# Changes to a nanobody on the helical surface of an *Aegilops tauschii* TPR-type protein

The binder covers a largely helical surface of its target, where greasy patches lie beside acidic side chains and a few loops border the site. The target is the tetratricopeptide repeat protein 5 OB fold domain-containing protein from *Aegilops tauschii* subsp. *strangulata*, and the sequence shown may be one domain of it. The binder is a nanobody, numbered sequentially along the chain. All structures and binding effects described here are computed, plausible perhaps, but not measured.

Target sequence: PSPPQQIASPPRETMSREASGASVSSAPVPEPERQQGQGNQGEEAGWTPLEKVADKVEELYSLRDTFFPRDPSEKSASLRACADAALGVLDSLPPEQRKSPEERVIYEFLMGKILDVFPDYCKEAEEHLSKAVKLNPSLVDAWLCLGNCIWKKGNLASARNCFLLALSKVN

Starting nanobody sequence: QVQLQESGGGLVQAGGSLRLSCAASGSNISTSPMGWYRQAPGKQRELVAVIQGSNKVYADSVKGRFTISRDNAKNTVYLQMDSLRPEDTAVYYCNAQVIRRYVYNYWGQGTQVTVSS

The predicted pose of the binder on its target:
């Protein structure tokens, strides 16, 4: 009965309170890009394609969480357009952008996160997010997204396991 | 780059409450997961709670007693700690995990929480 775009928030807080486990952390990664942050407003020079997609995914999820128009179909249309734009950038990546294990993990994570933005279960989102956590089990956000994705298809036990695993990946 | 500054630690008697704050500066990380970790003497650092969007996940040892929340306008994450126990004594660290070209983990310097019996 409610617009599909409205489920982005509420059930997760209740489920989040029940999901628990051991702590999670990942090894520090070098900070290669101090100079990169200043050139990003309205410009794409200096950004990798994956960084561009990451920014679009942030826009997408911000839209999901902050845009509540009077007509629910406006939200659905805006989310779809924003997701399609992000997918378009990912689809345009040259094959060499997936050579390193780090880049492959981020590609899988971003693809899954884009596909999971909608309220309905998306099998393809689950597949991508599953690959991301297998390749890097310390990605907290990937475990959270996977749990949310699995929750949408009603598999609450597996979703809870994902949330517990987000907590359990400690150095 | 992102810098994290914790505050709100201190000494409190068992059963008491504290509220920790973690202010982030440098970049907008409102969509990145942020969390609280703690490390007691002689133990490994463990995740206490994480928040990302509307998702909140807690360690079993603190579930029902601690509440994580986020104020995106202030770029700040909070940990409300109620019904404190001596075993909650630890240095509490704020973390933000930001994914761009690489996975970046940013850590605060930590704030001491001491719970006396």
């Amino acid at each position: 009965p409610s617009p599909p775009q409205q489920i982005a928030s509420p059930p997760r807080e209740t489920m989040s309170r029940e999901a628990s486990g051991a702590s999670v952390s990942s090894a520090p990664v070098p900070e290669p890009e101090r100079q990169q942050g200043q050139g990003n407003q309205g410009e794409e020079a200096g950004w990798t394609p994956l960084e561009k997609v990451a920014d679009k995914v942030e826009e997408l999820y911000s839209l999901r969480d902050t845009f509540f128009p009077r007509d629910p179909s406006e939200k659905s249309a805006s989310l779809r357009a924003c997701a399609d734009a992000a997918l378009g950038v990912l689809d345009s990546l040259p094959p060499e952008q997936r050579k390193s294990p780090e880049e492959r993990v981020i590609y899988e994570f971003l693809m899954g996160k884009i596909l999971d933005v909608f309220p309905d279960y998306c099998k393809e989102a689950e597949e991508h997010l599953s690959k991301a956590v297998k390749l890097n089990p310390s990605l907290v956000d990937a475990w959270l997204c996977l749990g949310n994705c699995i929750w949408k298809k009603g598999n609450l036990a597996s979703a809870r396991n994902c949330f517990l695993l987000a907590l359990s990946k400690v150095n | 780059q992102v810098q994290l500054q914790e505050s709100g630690g201190g000494l409190v008697q068992a059963g008491g409450s504290l509220r920790l704050s973690c202010a982030a500066s440098g970049s907008n990380i409102s969509t990145s997961p942020m969390g609280w970790y703690r490390q007691a003497p002689g133990k490994q650092r463990e995740l206490v709670a994480v928040i990302q969007g509307s998702n909140k996940v807690y360690a079993d040892s603190v579930k029902g007693r601690f509440t994580i929340s986020r104020d995106n306008a202030k770029n700040t994450v909070y940990l409300q700690m109620d019904s404190l126990r001596p075993e909650d004594t630890a240095v509490y660290y704020c973390n933000a995990q930001v994914i761009r070209r690489y996975v970046y983990n940013y850590w605060g310097q930590g704030t001491q929480v001491t719970v006396s019996s």

In the starting model, the binder's CDR3 does much of the work. I99 packs on target I106, F109 and L139, R100 forms salt bridges with target D55 and E58, and the Q97 side chain hydrogen-bonds to the backbone of target S138 and V140. CDR1 and CDR2 contribute P33, against target V140 and D141, and N55, which hydrogen-bonds to target N148. This is the first working design.

## 1. P33F + Y58H

This variant changes CDR1 and CDR2 together, and it is expected to reduce affinity. In the working design, P33 packs on target V140 and D141, while Y58 only grazes S16, R17, A19 and L167. Neither new side chain is placed with confidence. The bulk of phenylalanine may be hard to fit at position 33, but the pair does not show which change matters. The working design stays as it was.

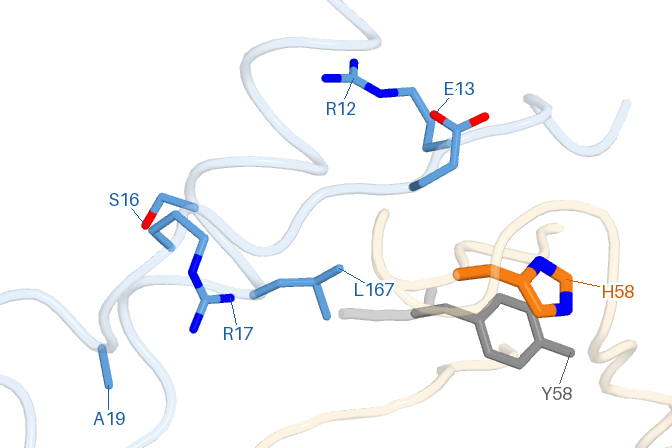
Close-up of Y58H near target R17, A19 and L167, with the old side chain in gray, the new one in orange and the target's residues in blue. The close-ups each come from a single predicted structure, whose polar contacts are dashed; the text counts only contacts that most of the models share.

## 2. P33D

Here proline 33 alone becomes aspartate, and the variant is predicted to impair binding severely. The proline lies against target V140 and D141; the model does not settle where the aspartate goes. A likely reason is charge: an acid replaces a neutral side chain next to the target's own acid, D141. The change is not kept.

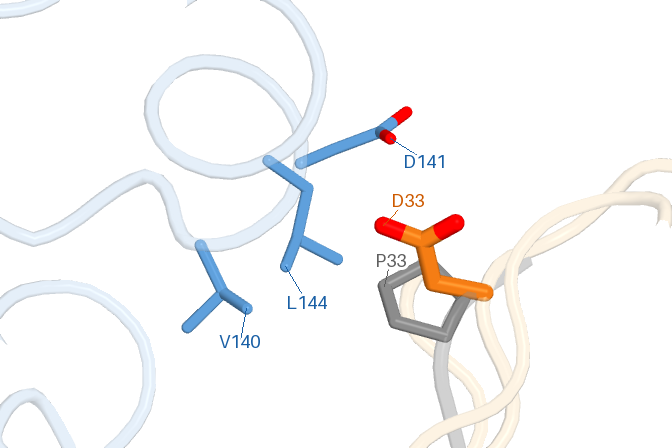
Close-up of P33D with target V140, D141 and L144.

## 3. R101E + Y102K

Two neighbouring CDR3 residues change, and the variant is expected to be a stronger binder than the working design. R101 had packed on target T48 and E51, whereas E101 makes only light contact around T48, E102, E103 and I106. Y102 had packed on target E102, and K102 still does. Lysine's positive charge probably suits that acid, although E101 brings a negative charge into the same acidic area. The whole pose also differs, so the gain belongs to the pair. Both changes are carried forward.

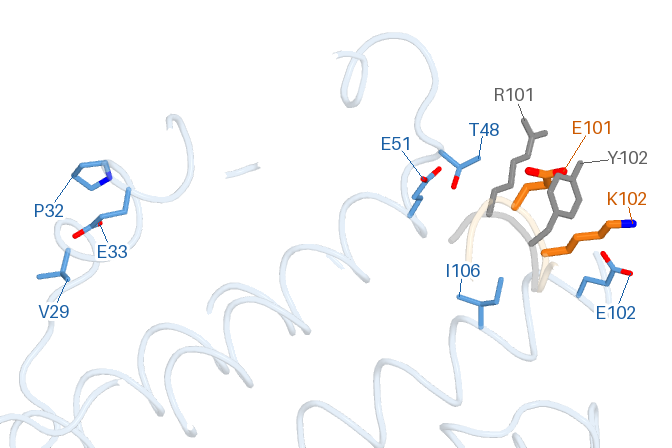
Close-up of R101E + Y102K with target T48, E51, E102 and I106.

## 4. Q97A + I99V

Two CDR3 side chains are shortened, and the variant is predicted to impair binding by a wide margin. In the working design, the Q97 side chain hydrogen-bonds to the backbone of target S138 and V140 and also packs on L139 and V140. I99 fills a greasy spot against I106 and F109. Alanine cannot make glutamine's side-chain hydrogen bonds, which may account for part of the loss. Neither replacement has a dependable position, and the two effects cannot be separated. Both changes are dropped.

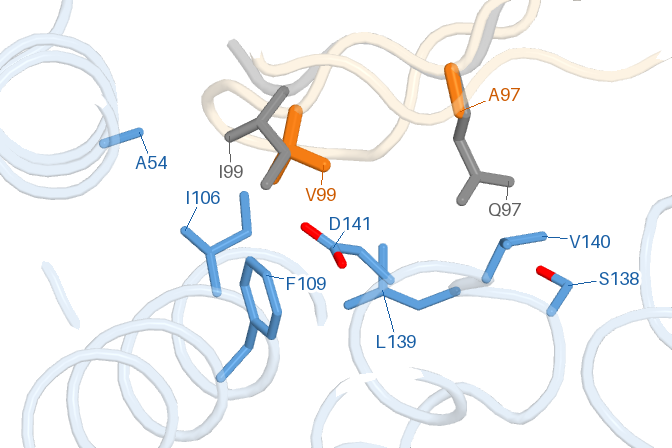
Close-up of Q97A + I99V, laid onto the earlier design's pose, with target I106, F109, S138 and V140.

## 5. I99F + K102T

This variant enlarges I99 and removes the charge at K102; it is expected to be a much weaker binder. I99 had packed on target I106 and F109, and K102 on target E102. The new residues are modelled without a reliable placement. Threonine gives up the positive charge facing E102, a plausible cost, but the larger aromatic ring at position 99 could matter as much. The working design is unchanged.

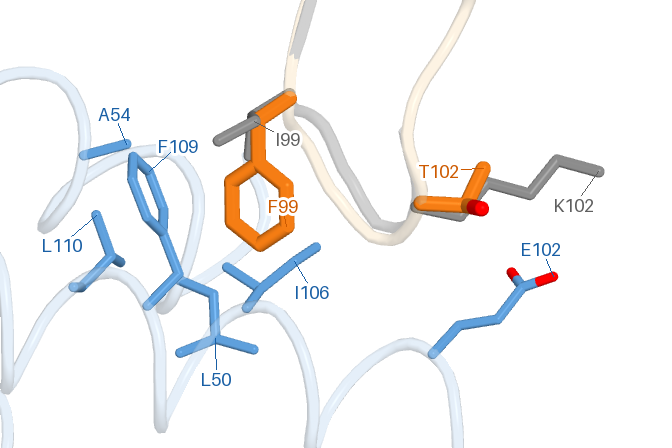
Close-up of I99F + K102T, laid onto the earlier design's pose, with target E102, I106 and F109.

## 6. T31L + I99L

Leucine goes in at one CDR1 and one CDR3 position, and a large reduction in affinity is expected. T31 had packed on target E58, and I99 on I106 and F109. The model offers no trustworthy location for either leucine. At position 31, a greasy side chain replaces a polar one beside an acid, which may be a poor match. Leucine at 99 is as greasy as isoleucine but differently branched, and its share of the loss is unknown. Neither change is carried forward.

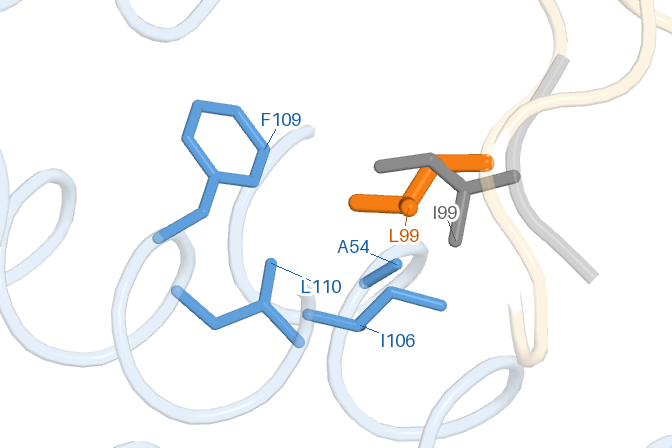
Close-up of I99L, laid onto the earlier design's pose, with target I106, F109 and L110.

## 7. K56Y + Q97A

A CDR2 lysine becomes tyrosine while Q97 becomes alanine, and the variant is predicted to impair binding greatly. K56 had little to lose, making only slight contact with target Q6. Q97 had much more, through its side-chain hydrogen bonds to the backbone of S138 and V140 and its packing on L139 and V140. Losing those hydrogen bonds is a reasonable explanation, though Y56 could contribute and neither new residue is confidently positioned. The working design remains in place.

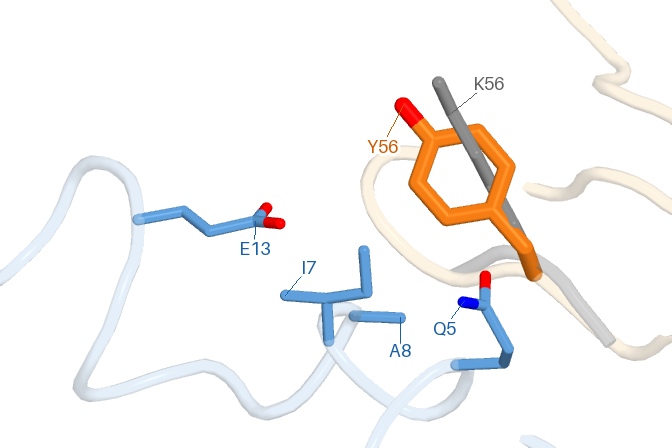
Close-up of K56Y, laid onto the earlier design's pose, with target Q5, I7 and E13.

## 8. P33A + A59N

With one change in CDR1 and one in CDR2, predicted binding is about the same as before. P33 now sits only lightly against target V140 and D141, and A33 packs on D141. N59, like A59, merely brushes L167. As the pose shifts, Q52 and Q97 gain side-chain hydrogen bonds to the backbone of D141, but T31 loses its packing on E58 and R100 its packing on E51. These gains and losses may roughly cancel. The changes are not adopted.

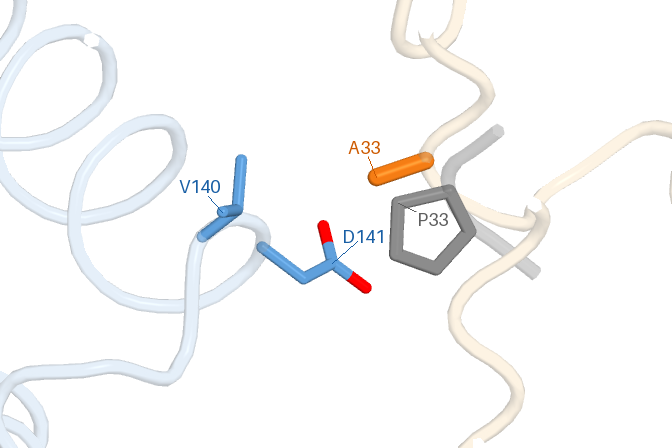
Close-up of P33A with target V140 and D141.

## 9. N55L

A single CDR2 change replaces asparagine with leucine, and it is expected to enhance affinity. N55 had hydrogen-bonded to target N148; L55 gives that up and packs on L144 and F163 instead. The greasy side chain probably suits these greasy neighbours better. The pose shifts too: V50 now packs on L144 and I99 on L139, while R100 loses its packing on E51. Since N55L is the only edit, the predicted gain can be assigned to it, and it joins the working design.

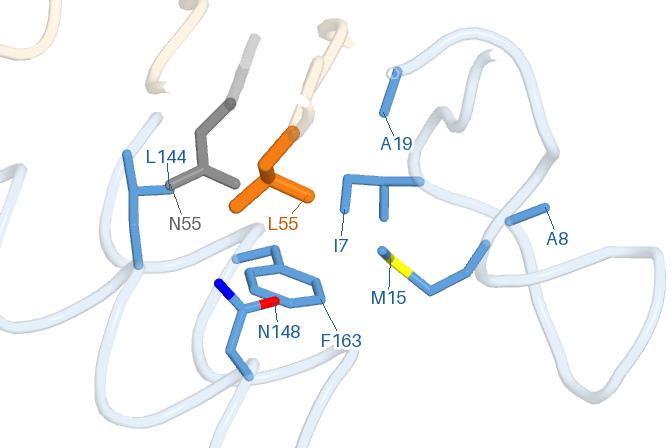
Close-up of N55L with target L144, N148 and F163.

## 10. P33V + K56T

This variant changes one residue in CDR1 and one in CDR2, and it is predicted to improve binding. P33 had packed on target D141; V33 keeps that contact and adds L144. K56 had only skimmed I7 and A19, whereas the backbone of T56 hydrogen-bonds to T14. The Q52 side chain also gains hydrogen bonds to N148 and to the backbone of D141, while Q97 loses its bond to the backbone of S138. Valine's greasy contact with L144 may help, but the two changes share the credit. Both are carried forward.

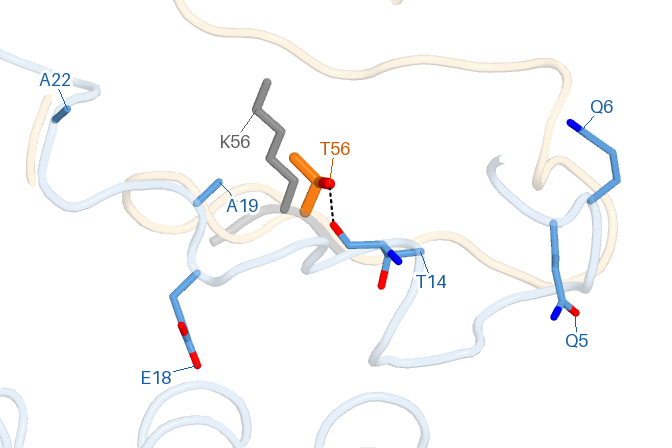
Close-up of K56T with target Q6, T14 and A19.

## 11. V50L + L55Y

Two greasy CDR2 positions change together, and the variant is expected to be a far weaker binder. L50 trades V50's packing on target L144 for contacts with V140, A166 and L167. Y55 packs on P11 and N148 rather than on L144 and F163, as L55 did. Q52 loses its hydrogen bonds to N148 and the D141 backbone, although Q97 regains one to the backbone of S138. The lost hydrogen bonds probably hurt, but either change could be responsible. The working design stands.

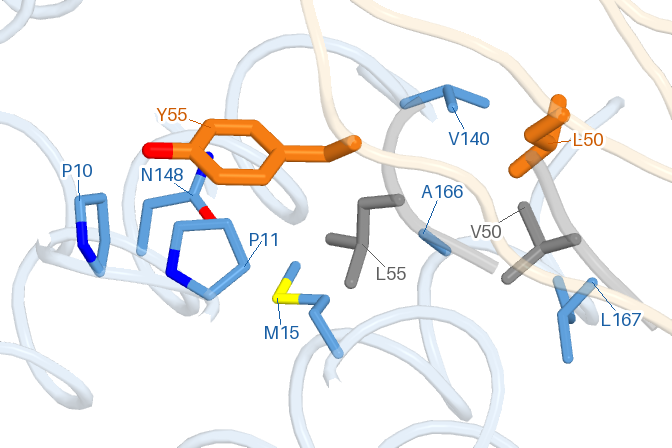
Close-up of V50L + L55Y with target P11, V140, N148 and L167.

## 12. V50I + L55F

The same two positions take isoleucine and phenylalanine, and binding is again predicted to be much impaired. I50 packs on target V140, A166 and L167 instead of L144. F55 holds on to F163 but loses L144. Q52 gives up its hydrogen bonds to N148 and the D141 backbone, and I99 no longer packs on D141. Greasiness is retained at both positions, so the larger sizes may be what fits poorly. The changes are set aside.

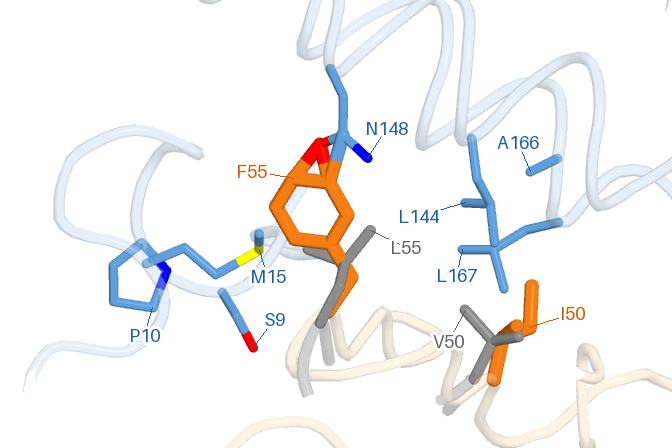
Close-up of V50I + L55F with target L144, N148, A166 and L167.

## 13. V33L

Valine 33 alone becomes leucine, and the variant is expected to reduce affinity. V33 packs on target D141 and L144; L33 keeps D141 but exchanges L144 for V140. E101 also gains packing on L50 as the pose shifts. Counting contacts does not explain the loss, though the extra bulk of leucine may be awkward here. Valine stays.

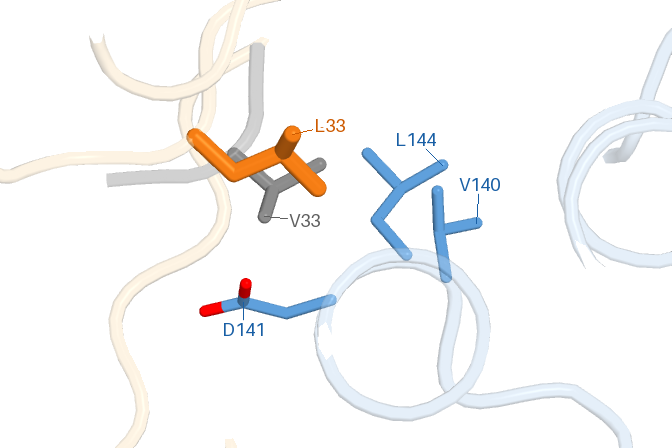
Close-up of V33L with target V140, D141 and L144.

## 14. V50L + A59G

One CDR2 side chain grows and another disappears, and the variant is predicted to impair binding. L50 keeps V50's contact with target L144 and adds V140, A166 and L167, while G59 touches L167 as faintly as A59 did. More packing therefore does not bring a better prediction. In the shifted pose, R100 loses its hydrogen bond to the backbone of E51, which could offset the gain. The working design is retained.

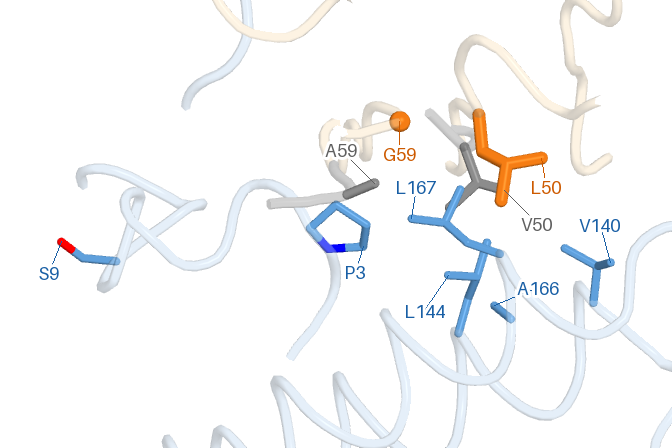
Close-up of V50L + A59G with target V140, L144, A166 and L167.

## 15. S54L + L55F

Adjacent CDR2 residues change, and the variant is expected to be a weaker binder. S54 had no steady contact with the target, and L54 adds only a faint one with T14. F55 still packs on F163 but loses L55's contact with L144. Q52 also loses its hydrogen bond to N148. The missing L144 contact may matter, though the pair leaves the cause open. Neither change is kept.

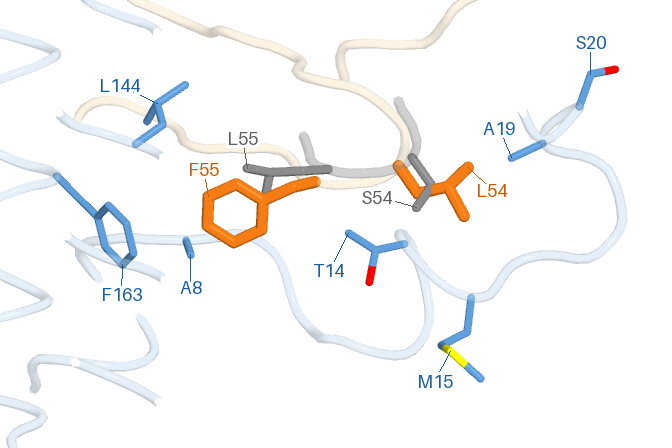
Close-up of S54L + L55F with target T14, L144 and F163.

## The final design

The best design overall is the one reached with P33V + K56T. It carries P33V, N55L, K56T, R101E and Y102K, and is predicted to bind far better than the starting nanobody.

Final nanobody sequence: QVQLQESGGGLVQAGGSLRLSCAASGSNISTSVMGWYRQAPGKQRELVAVIQGSLTVYADSVKGRFTISRDNAKNTVYLQMDSLRPEDTAVYYCNAQVIREKVYNYWGQGTQVTVSS

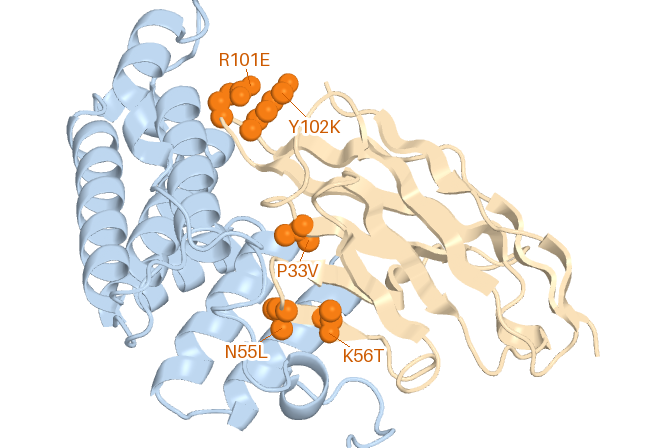
The whole final complex, with the target in pale blue, the binder in pale orange and the side chains that differ from the start as orange spheres.

## What this target wants from a binder

The predictions favor a compact, greasy CDR1–CDR2 patch facing target L144 and F163. Leucine at position 55 has the clearest support, since N55L was tested alone; phenylalanine and tyrosine did worse there, though always alongside another change. At position 33, valine is favored over leucine. Aspartate, beside the target's D141, is best avoided. V50 is worth keeping, as larger greasy residues fared poorly in every pairing, even when they made more contacts.

In CDR3, the predictions favor isoleucine at position 99, against I106, F109, L139 and D141. Valine, phenylalanine and leucine all accompanied large losses, but never alone. Position 97 seems to need a side chain that can hydrogen-bond to the target's backbone, as glutamine does; both variants with alanine did much worse, again in company. R100 supplies a positive charge for E58, and K102 plausibly does the same for E102, though its benefit cannot be separated from that of E101.

The polar edge matters too. Q52 hydrogen-bonds to N148 and D141, and several CDR2 changes that disturbed those bonds were predicted to bind less well. The broad advice is to match greasy with greasy and positive with acidic, and to be wary of extra bulk where the fit already looks close.